# Shaping a Minibinder Against a DUF1330 Protein

A leucine projecting from a helix offered a conspicuous nonpolar foothold on the target, a DUF1330 domain-containing protein from Pseudomonadota. A 91-residue minibinder covered it and the adjoining loops and strands.

Target sequence: MSAYVIMFRDSTHDPEGLKTYAELALRAPSAKIELVASSKLGRHRVLEGDTIEAAVILRFPEWEDALEWYESPEYQAARKHRLASGTFRAVLIEGMPAGAGE

Starting binder: MSLKEKIRKLKSFLMAQKIAVDYRPYLDNYYEQLFLLQILRKVLAEYEGKLNEEELMKEATKKLKSMGKYPDLVKKWEKIEEKVKENHHHQ

In silico complex, binder last:
Amino acid sequence: MSAYVIMFRDSTHDPEGLKTYAELALRAPSAKIELVASSKLGRHRVLEGDTIEAAVILRFPEWEDALEWYESPEYQAARKHRLASGTFRAVLIEGMPAGAGE
Amino acid sequence: MSLKEKIRKLKSFLMAQKIAVDYRPYLDNYYEQLFLLQILRKVLAEYEGKLNEEELMKEATKKLKSMGKYPDLVKKWEKIEEKVKENHHHQ
């Protein structure tokens, strides 16, 4: 079953730290990531609640693939810079079985 | 999947990743970089990995243009395509 990482960037206080994050994050095991949606490539509109700066939805083939990426030493090294640079919320969600949304 | 198919897919991913990493200064953020990697991988899959870096970047840019949505990103990928071509001709 597919799995989804949904991440919000609520605020940024160190834009240079986000550049460092970007440099390091692509080195993580990204073979199975699919970028499903990004407010940075597209747009977003807050429908309820507080303003956000950005949001992204990543899809993985399996729940374990998402954990392998997130928990990888390469991503964790990048993640330290991301978390030091702003305020984020992230959740991993198990997807529905294929055909359930058809 | 055969061992040969697994090796071919790994080589294709590594080529796509190399382009995304090497040319990341031409992109504004991680998600632009990840989107490039994603499209490079899709193009390589369509061609069964039978593209060199110059051909790969050219086809990726063509695919991005065909989406009709990302004119600023098309300009960035065209710049990357130029740089890939320059590096290929220096070999």
């Amino acid at each position: 079953m597919s799995a989804y990482v949904i991440m919000f960037r609520d605020s940024t206080h160190d834009p240079e730290g986000l550049k460092t994050y970007a440099e390091l994050a692509l080195r993580a095991p990204s073979a199975k990531i699919e970028l499903v949606a990004s407010s940075k490539l597209g747009r977003h509109r807050v429908l309820e609640g507080d303003t956000i700066e950005a949001a992204v939805i990543l899809r993985f083939p399996e729940w374990e693939d998402a954990l392998e990426w997130y928990e990888s030493p390469e991503y964790q090294a990048a993640r330290k810079h991301r978390l030091a640079s702003g305020t984020f919320r992230a959740v991993l969600i198990e997807g529905m079985p294929a055909g359930a949304g058809e | 999947m055969s061992l040969k198919e697994k090796i071919r897919k790994l080589k294709s991913f590594l080529m796509a990743q190399k382009i995304a990493v090497d040319y990341r200064p031409y992109l504004d953020n991680y998600y632009e970089q990840l989107f490039l990697l994603q499209i490079l991988r899709k193009v390589l899959a369509e061609y069964e990995g039978k593209l060199n870096e110059e051909e790969l970047m050219k086809e990726a840019t063509k695919k991005l243009k065909s989406m009709g949505k990302y004119p600023d990103l098309v300009k960035k990928w065209e710049k990357i395509e130029e740089k890939v071509k320059e590096n290929h001709h220096h070999q």

Initially, binder residues Val21, Tyr30 and Gln33 surrounded that leucine, target Leu26, while Glu32, Phe35 and Tyr70 gathered around target Leu41. Residues below belong to the binder unless assigned to the target. Each candidate was made from, and compared with, the incumbent, the best design so far. All structures and binding changes were computed, and none was measured in the laboratory.

## The face over the target's strands and adjacent loop

What Tyr31Trp and Glu32Tyr did together was greatly reduce predicted binding. Trp31 kept the tyrosine's contact with target Val56 and also reached target Leu35 and Leu58, while Tyr32 lay against target Leu41 as the glutamate had. The larger rings may have fitted poorly, but their effects could not be separated.

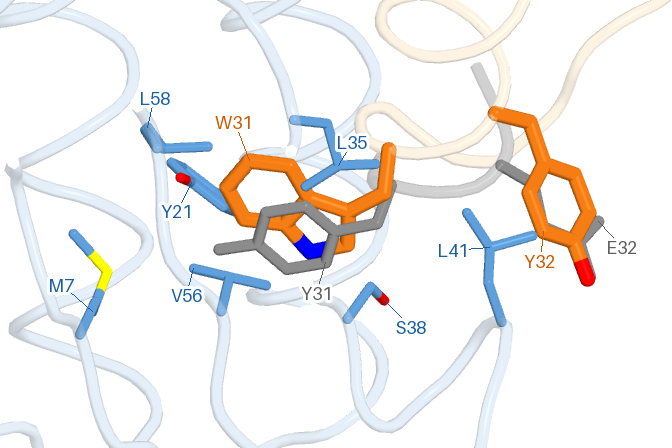
Tyr31Trp and Glu32Tyr near target Leu35, Leu41, Val56 and Leu58, with old side chains gray, new ones orange and target residues blue. In every panel, a dashed line is a polar contact in that particular model; the text follows the consensus of the predictions, so the two can differ.

With Gln38Arg, predicted affinity fell far below the incumbent's. Gln38, on helix 2, had rested against target Glu34 and Leu35 and hydrogen-bonded to the latter's backbone. The variant could not be placed reliably, perhaps because the longer, charged arginine could not reproduce that bond.

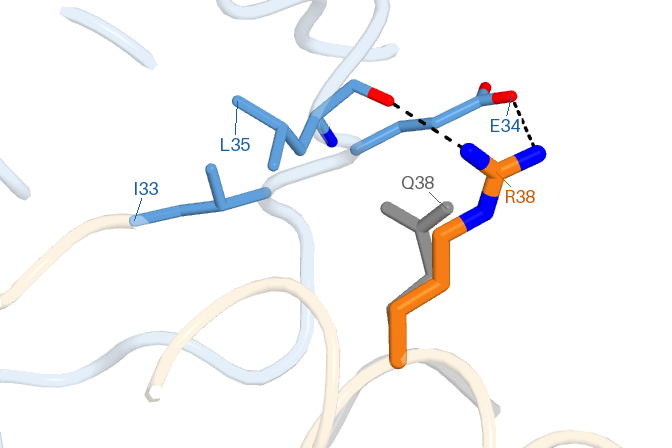
Gln38Arg beside target Ile33, Glu34 and Leu35.

Versus the incumbent, Leu73Pro was predicted to give a much weaker binder. Leu73 had only grazed target Leu41, yet no dependable binding arrangement remained. Proline lacks a backbone amide hydrogen and probably disturbed binder helix 4.

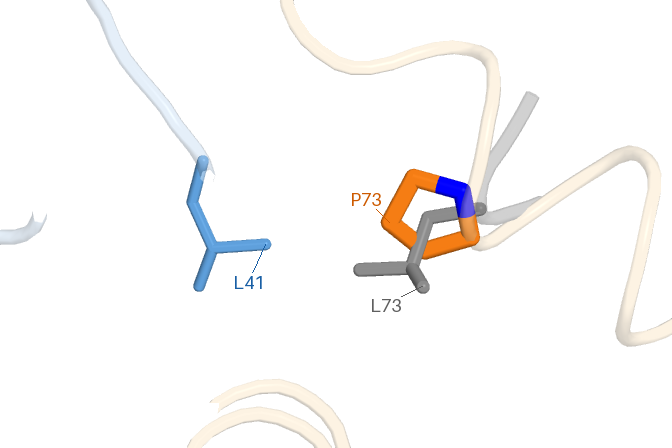
Leu73Pro near target Leu41.

## Charged and aromatic positions across the interface

Arg24Ser greatly strengthened modelled binding and was carried forward. Arg24, on helix 1, had leaned on target Glu23 but lay near the likewise positive target Arg27. Serine merely brushed target Leu26, while Ala20, Val21 and Asn29 gained contacts with target Leu26, Arg27 and Lys40, respectively. Removing bulk and repulsion plausibly let the surfaces settle together.

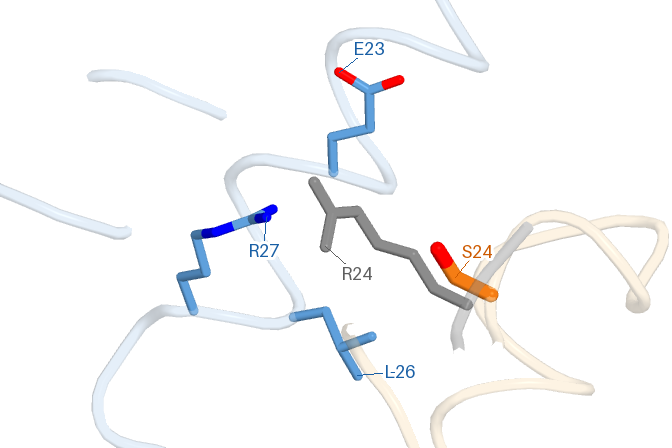
Arg24Ser opposite target Glu23, Leu26 and Arg27.

Carrying Tyr31Glu, the computed complex appeared more stable, and this candidate became the incumbent. Glutamate preserved the contact with target Val56 and added one with target Lys40, whose positive charge probably suited a carboxylate better than a ring.

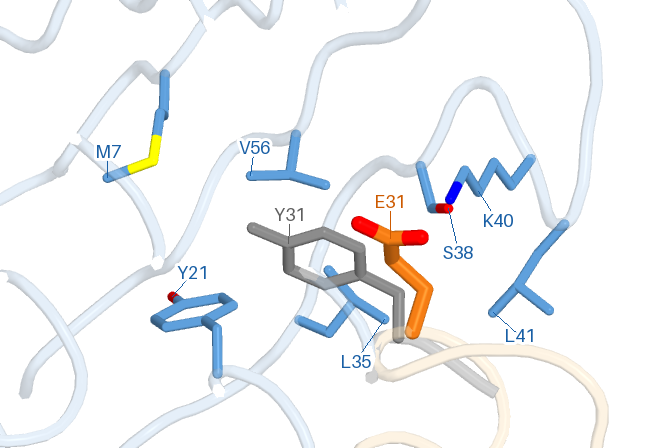
Tyr31Glu among target Ser38, Lys40 and Val56.

The binder bearing Tyr70Asp underperformed the incumbent in the prediction. The loop tyrosine had covered target Leu41, whereas aspartate found no consistent partner, and contacts elsewhere rearranged. A short, charged side chain was presumably poor company for leucine.

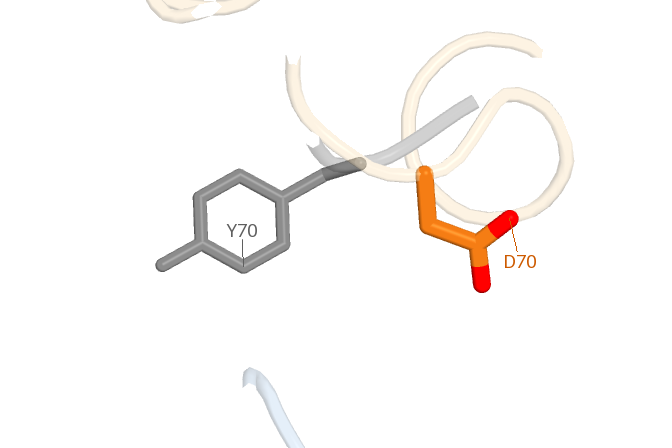
Tyr70Asp, with the old binder laid onto the new pose and no target residue near enough to draw.

Tyr30Met left predicted binding essentially as it was. Tyr30, early in helix 2, had contacted target Ala22, Ala25 and Leu26; methionine met target Tyr21 and Ala22. One nonpolar surface apparently substituted for another, and the incumbent kept its tyrosine.

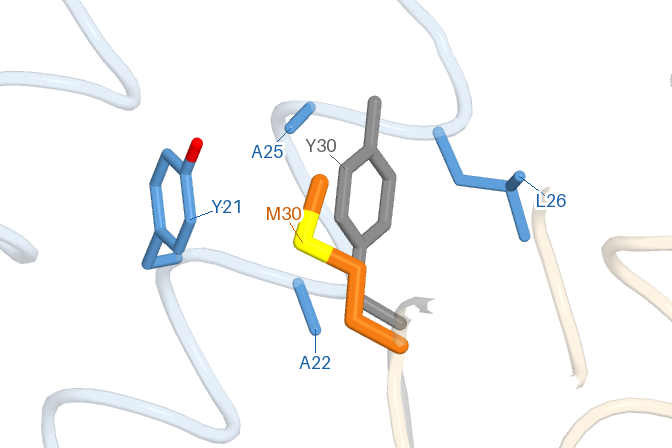
Tyr30Met against target Tyr21, Ala22, Ala25 and Leu26.

With Tyr70Phe, predicted affinity was about retained, and the mutation was set aside. Both rings covered target Leu41. Taken with the aspartate result, this suggested that the ring mattered and its hydroxyl was dispensable.

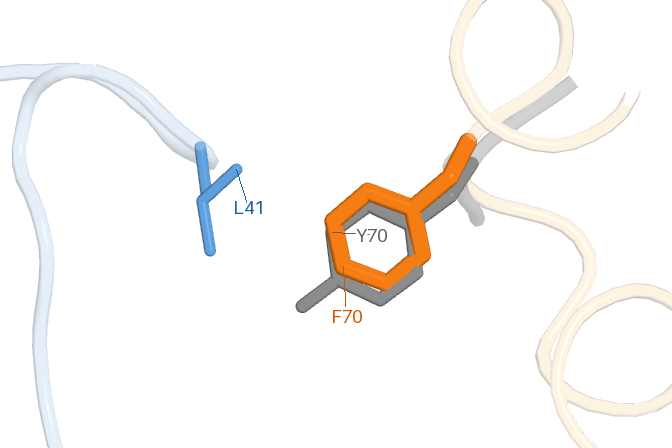
Tyr70Phe beside target Leu41.

Versus the incumbent, the Phe35Tyr candidate was expected to bind about equally well. Tyrosine kept the contact with target Leu41 and added target Leu35, without evident benefit, so Phe35 stayed.

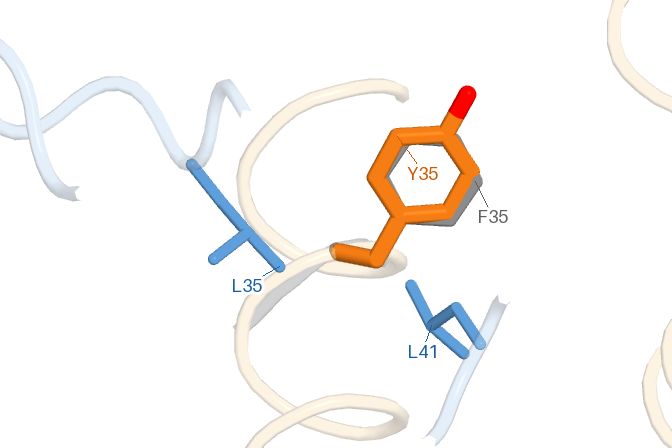
Phe35Tyr with target Leu35 and Leu41.

Glu32Val sharply weakened predicted binding. Glutamate had lain against target Leu41, but valine only skimmed target Lys40 and Leu41, and neighboring Glu31 lost its contact with that lysine. The longer, acidic side chain may have supplied both reach and favorable charge, a reading consistent with the earlier candidate containing Tyr32.

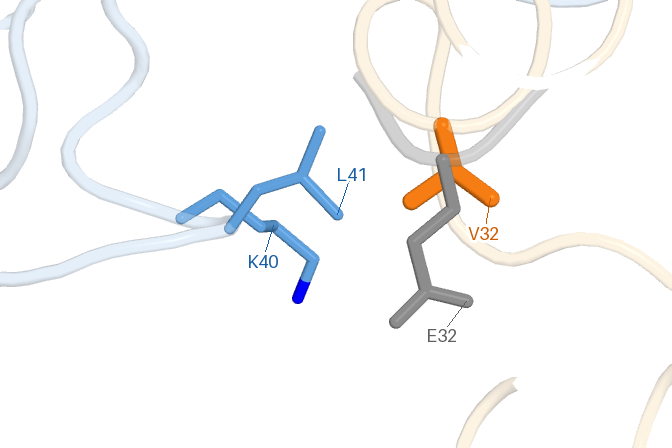
Glu32Val near target Lys40 and Leu41.

## The surface around target Leu26

Carrying Ser24Phe, the modelled complex appeared less stable than the incumbent's. Where serine had scarcely touched, phenylalanine spread over target Lys19, Ala22, Glu23 and Leu26. However, Gln17 and Val21 lost their interactions with target Arg27. As with arginine, bulk here seemed to compromise the neighbors' fit.

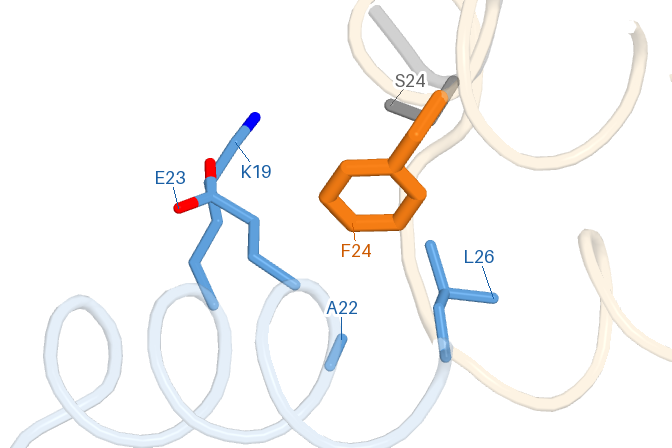
Ser24Phe facing target Lys19, Ala22, Glu23 and Leu26.

The binder bearing Gln33Met performed like the incumbent in the calculation and was not adopted. Methionine kept the contact with target Leu26 and added target Ala22, but Tyr30 lost touch with that leucine and Lys42 lost a salt bridge to target Glu34. Gains and losses may have cancelled.

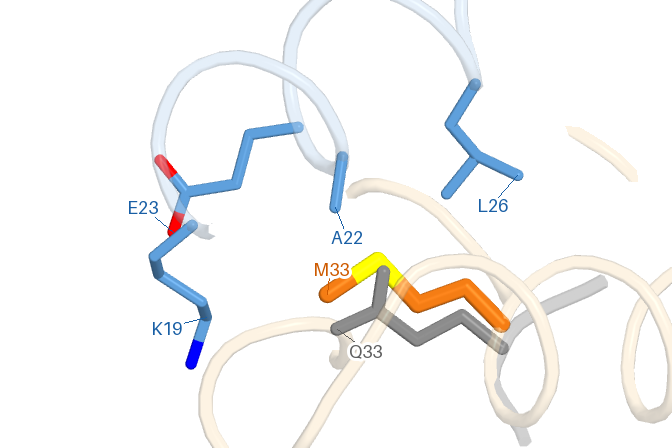
Gln33Met near target Ala22 and Leu26.

What Gln17Leu did was leave predicted binding roughly unchanged. On helix 1, hydrogen bonds to the backbone of target Leu26, Arg27 and Ala28 gave way to nonpolar contact with target Leu26. The exchange seemed even, and Gln17 remained.

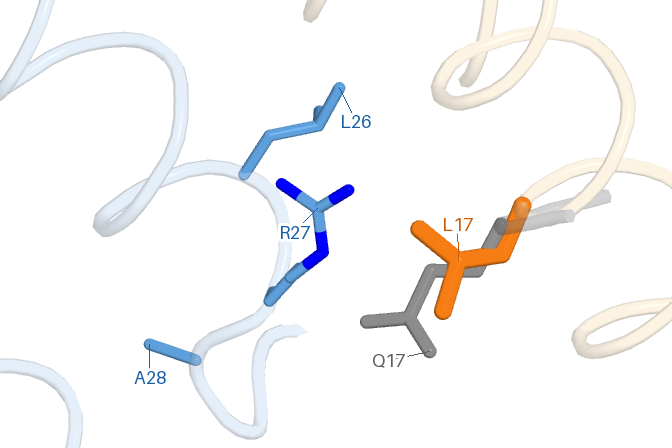
Gln17Leu alongside target Leu26, Arg27 and Ala28.

With Leu34Ile, computed affinity diminished. Both side chains lightly touched target Leu26, Ile33 and Leu35, but isoleucine traded a glancing contact with target Leu58 for one with target Ser30. Gln17 lost its hydrogen bond to target Arg27, and Tyr30 its contact with target Leu26. Branching nearer the backbone may have shifted the fit.

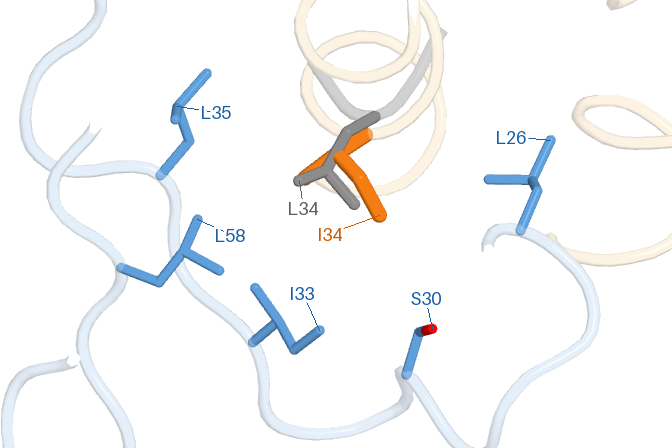
Leu34Ile among target Leu26, Ser30, Ile33, Leu35 and Leu58.

Versus the incumbent, the Leu37Ile candidate was predicted to be the stronger binder, and it took over. Leucine had grazed target Leu26 and Ser30, and isoleucine grazed only the former, which did not explain the gain. The effect may have been indirect: Tyr30 acquired a hydrogen bond to the backbone of target Ala25, and Phe35 reached target Leu35, although interactions with target Arg27 were lost.

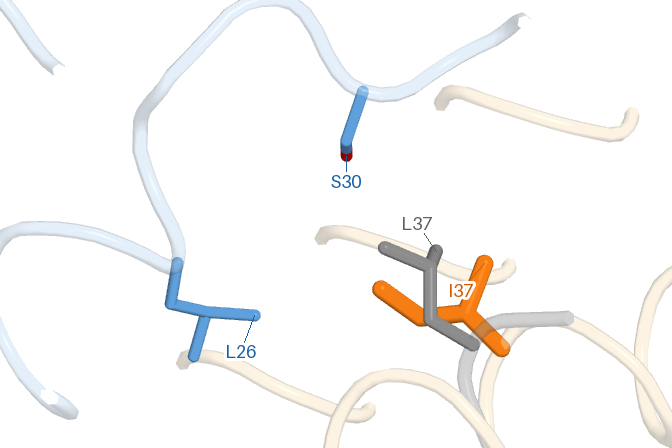
Leu37Ile near target Leu26 and Ser30.

Val21Ala left modelled binding about unchanged and was not retained. Valine had rested on target Leu26, which the shorter alanine hardly reached, suggesting that this contact contributed little.

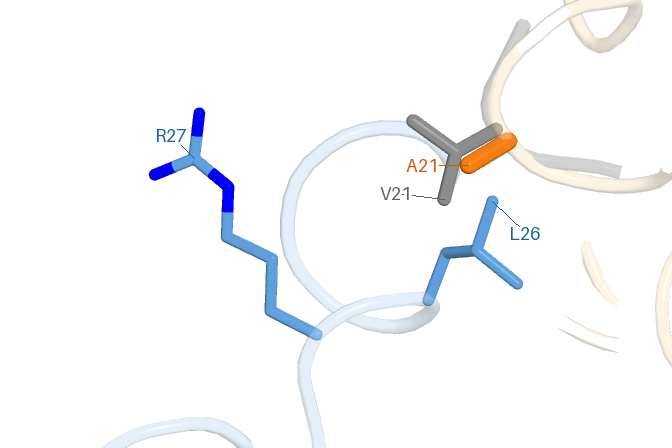
Val21Ala opposite target Leu26 and Arg27.

## The edges and center of the interface

Carrying Tyr in place of Phe13 and Gly in place of Gln33 (Phe13Tyr and Gln33Gly), the predicted complex appeared more stable, and both mutations were kept. Tyr13 preserved the ring's contacts with target Ser30 and Ala31 while adding hydrogen bonds to that serine's side chain and backbone. Glycine surrendered most of glutamine's contact with target Ala22 and Leu26, and Gln17 gained hydrogen bonds to the backbone of target Arg27 and Ala28. The new hydroxyl, the reduced bulk or both could have been responsible.

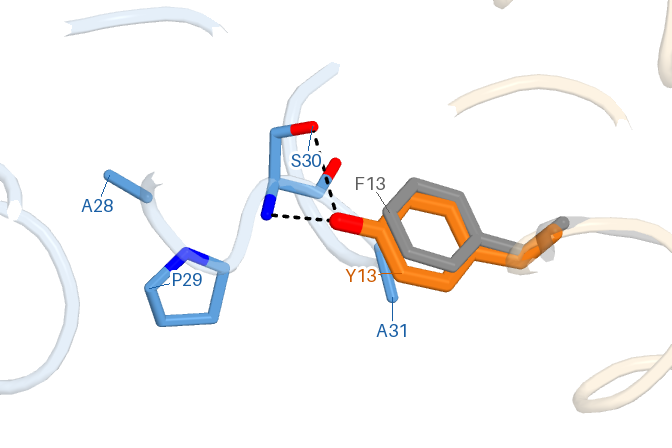
Phe13Tyr beside target Ala28, Pro29, Ser30 and Ala31.

The binder bearing Leu27Arg and Leu34Lys fell far short of the incumbent in predicted binding. Leu27, in a loop, had made a backbone hydrogen bond to target Lys19, and Leu34 had nestled against target Ile33. The variant had no trustworthy placement. Lysine may have buried a charge among nonpolar residues, and arginine may have repelled target Lys19, but neither was tested alone.

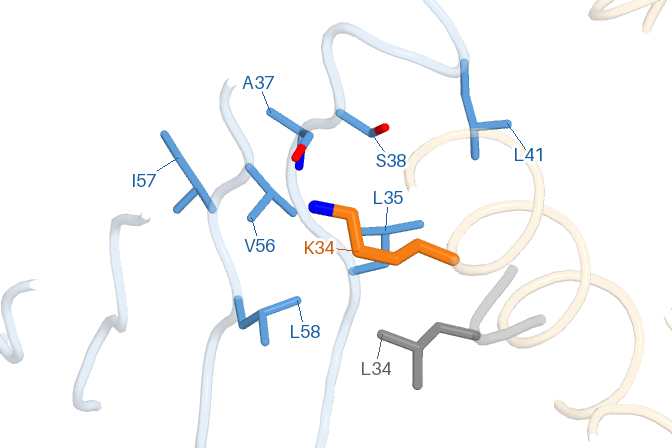
Leu34Lys, with the variant laid onto the earlier design's pose, near target Leu35, Leu41, Val56 and Leu58.

## The interface as a whole

The best design combined Phe13Tyr, Arg24Ser, Tyr31Glu, Gln33Gly and Leu37Ile, and was predicted to bind far better than the starting binder.

Final sequence: MSLKEKIRKLKSYLMAQKIAVDYSPYLDNYEEGLFLIQILRKVLAEYEGKLNEEELMKEATKKLKSMGKYPDLVKKWEKIEEKVKENHHHQ

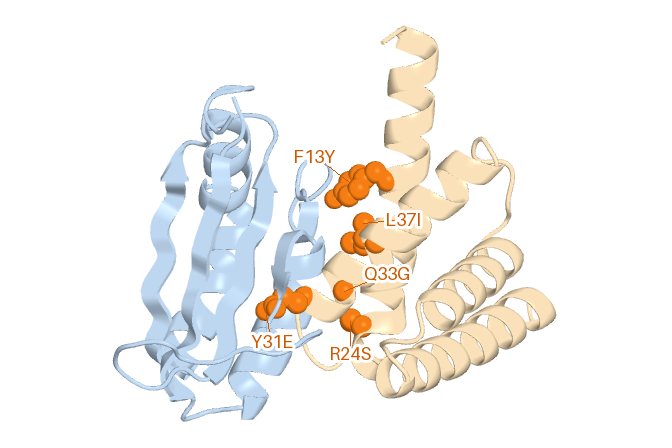
The final complex, with the target pale blue, the binder pale orange and side chains differing from the start as orange spheres.

The predictions favored a binder that covered the target's nonpolar patches: Tyr30 against the helix bearing target Leu26, Leu34 against target Ile33, and rings at positions 35 and 70 over target Leu41. Methionine served about equally at position 30, as did either phenylalanine or tyrosine at 35 and 70. Isoleucine was preferred at 37, but leucine at 34.

Polar groups completed the favored surface. In the final model, Glu31 formed a salt bridge with target Lys40 and a hydrogen bond with target Ser38, while Tyr13, Gln17, Gln38 and Arg41 hydrogen-bonded to the target backbone. Gln17 was replaceable by leucine, and Tyr13 was assessed only alongside Gly33.

Above all, the predictions favored a small, neutral residue at position 24, with glutamate kept at 32 and glutamine at 38. They disfavored bulk or positive charge at 24, aspartate at 70, paired positive charges at 27 and 34, and proline at 73 in the supporting helix.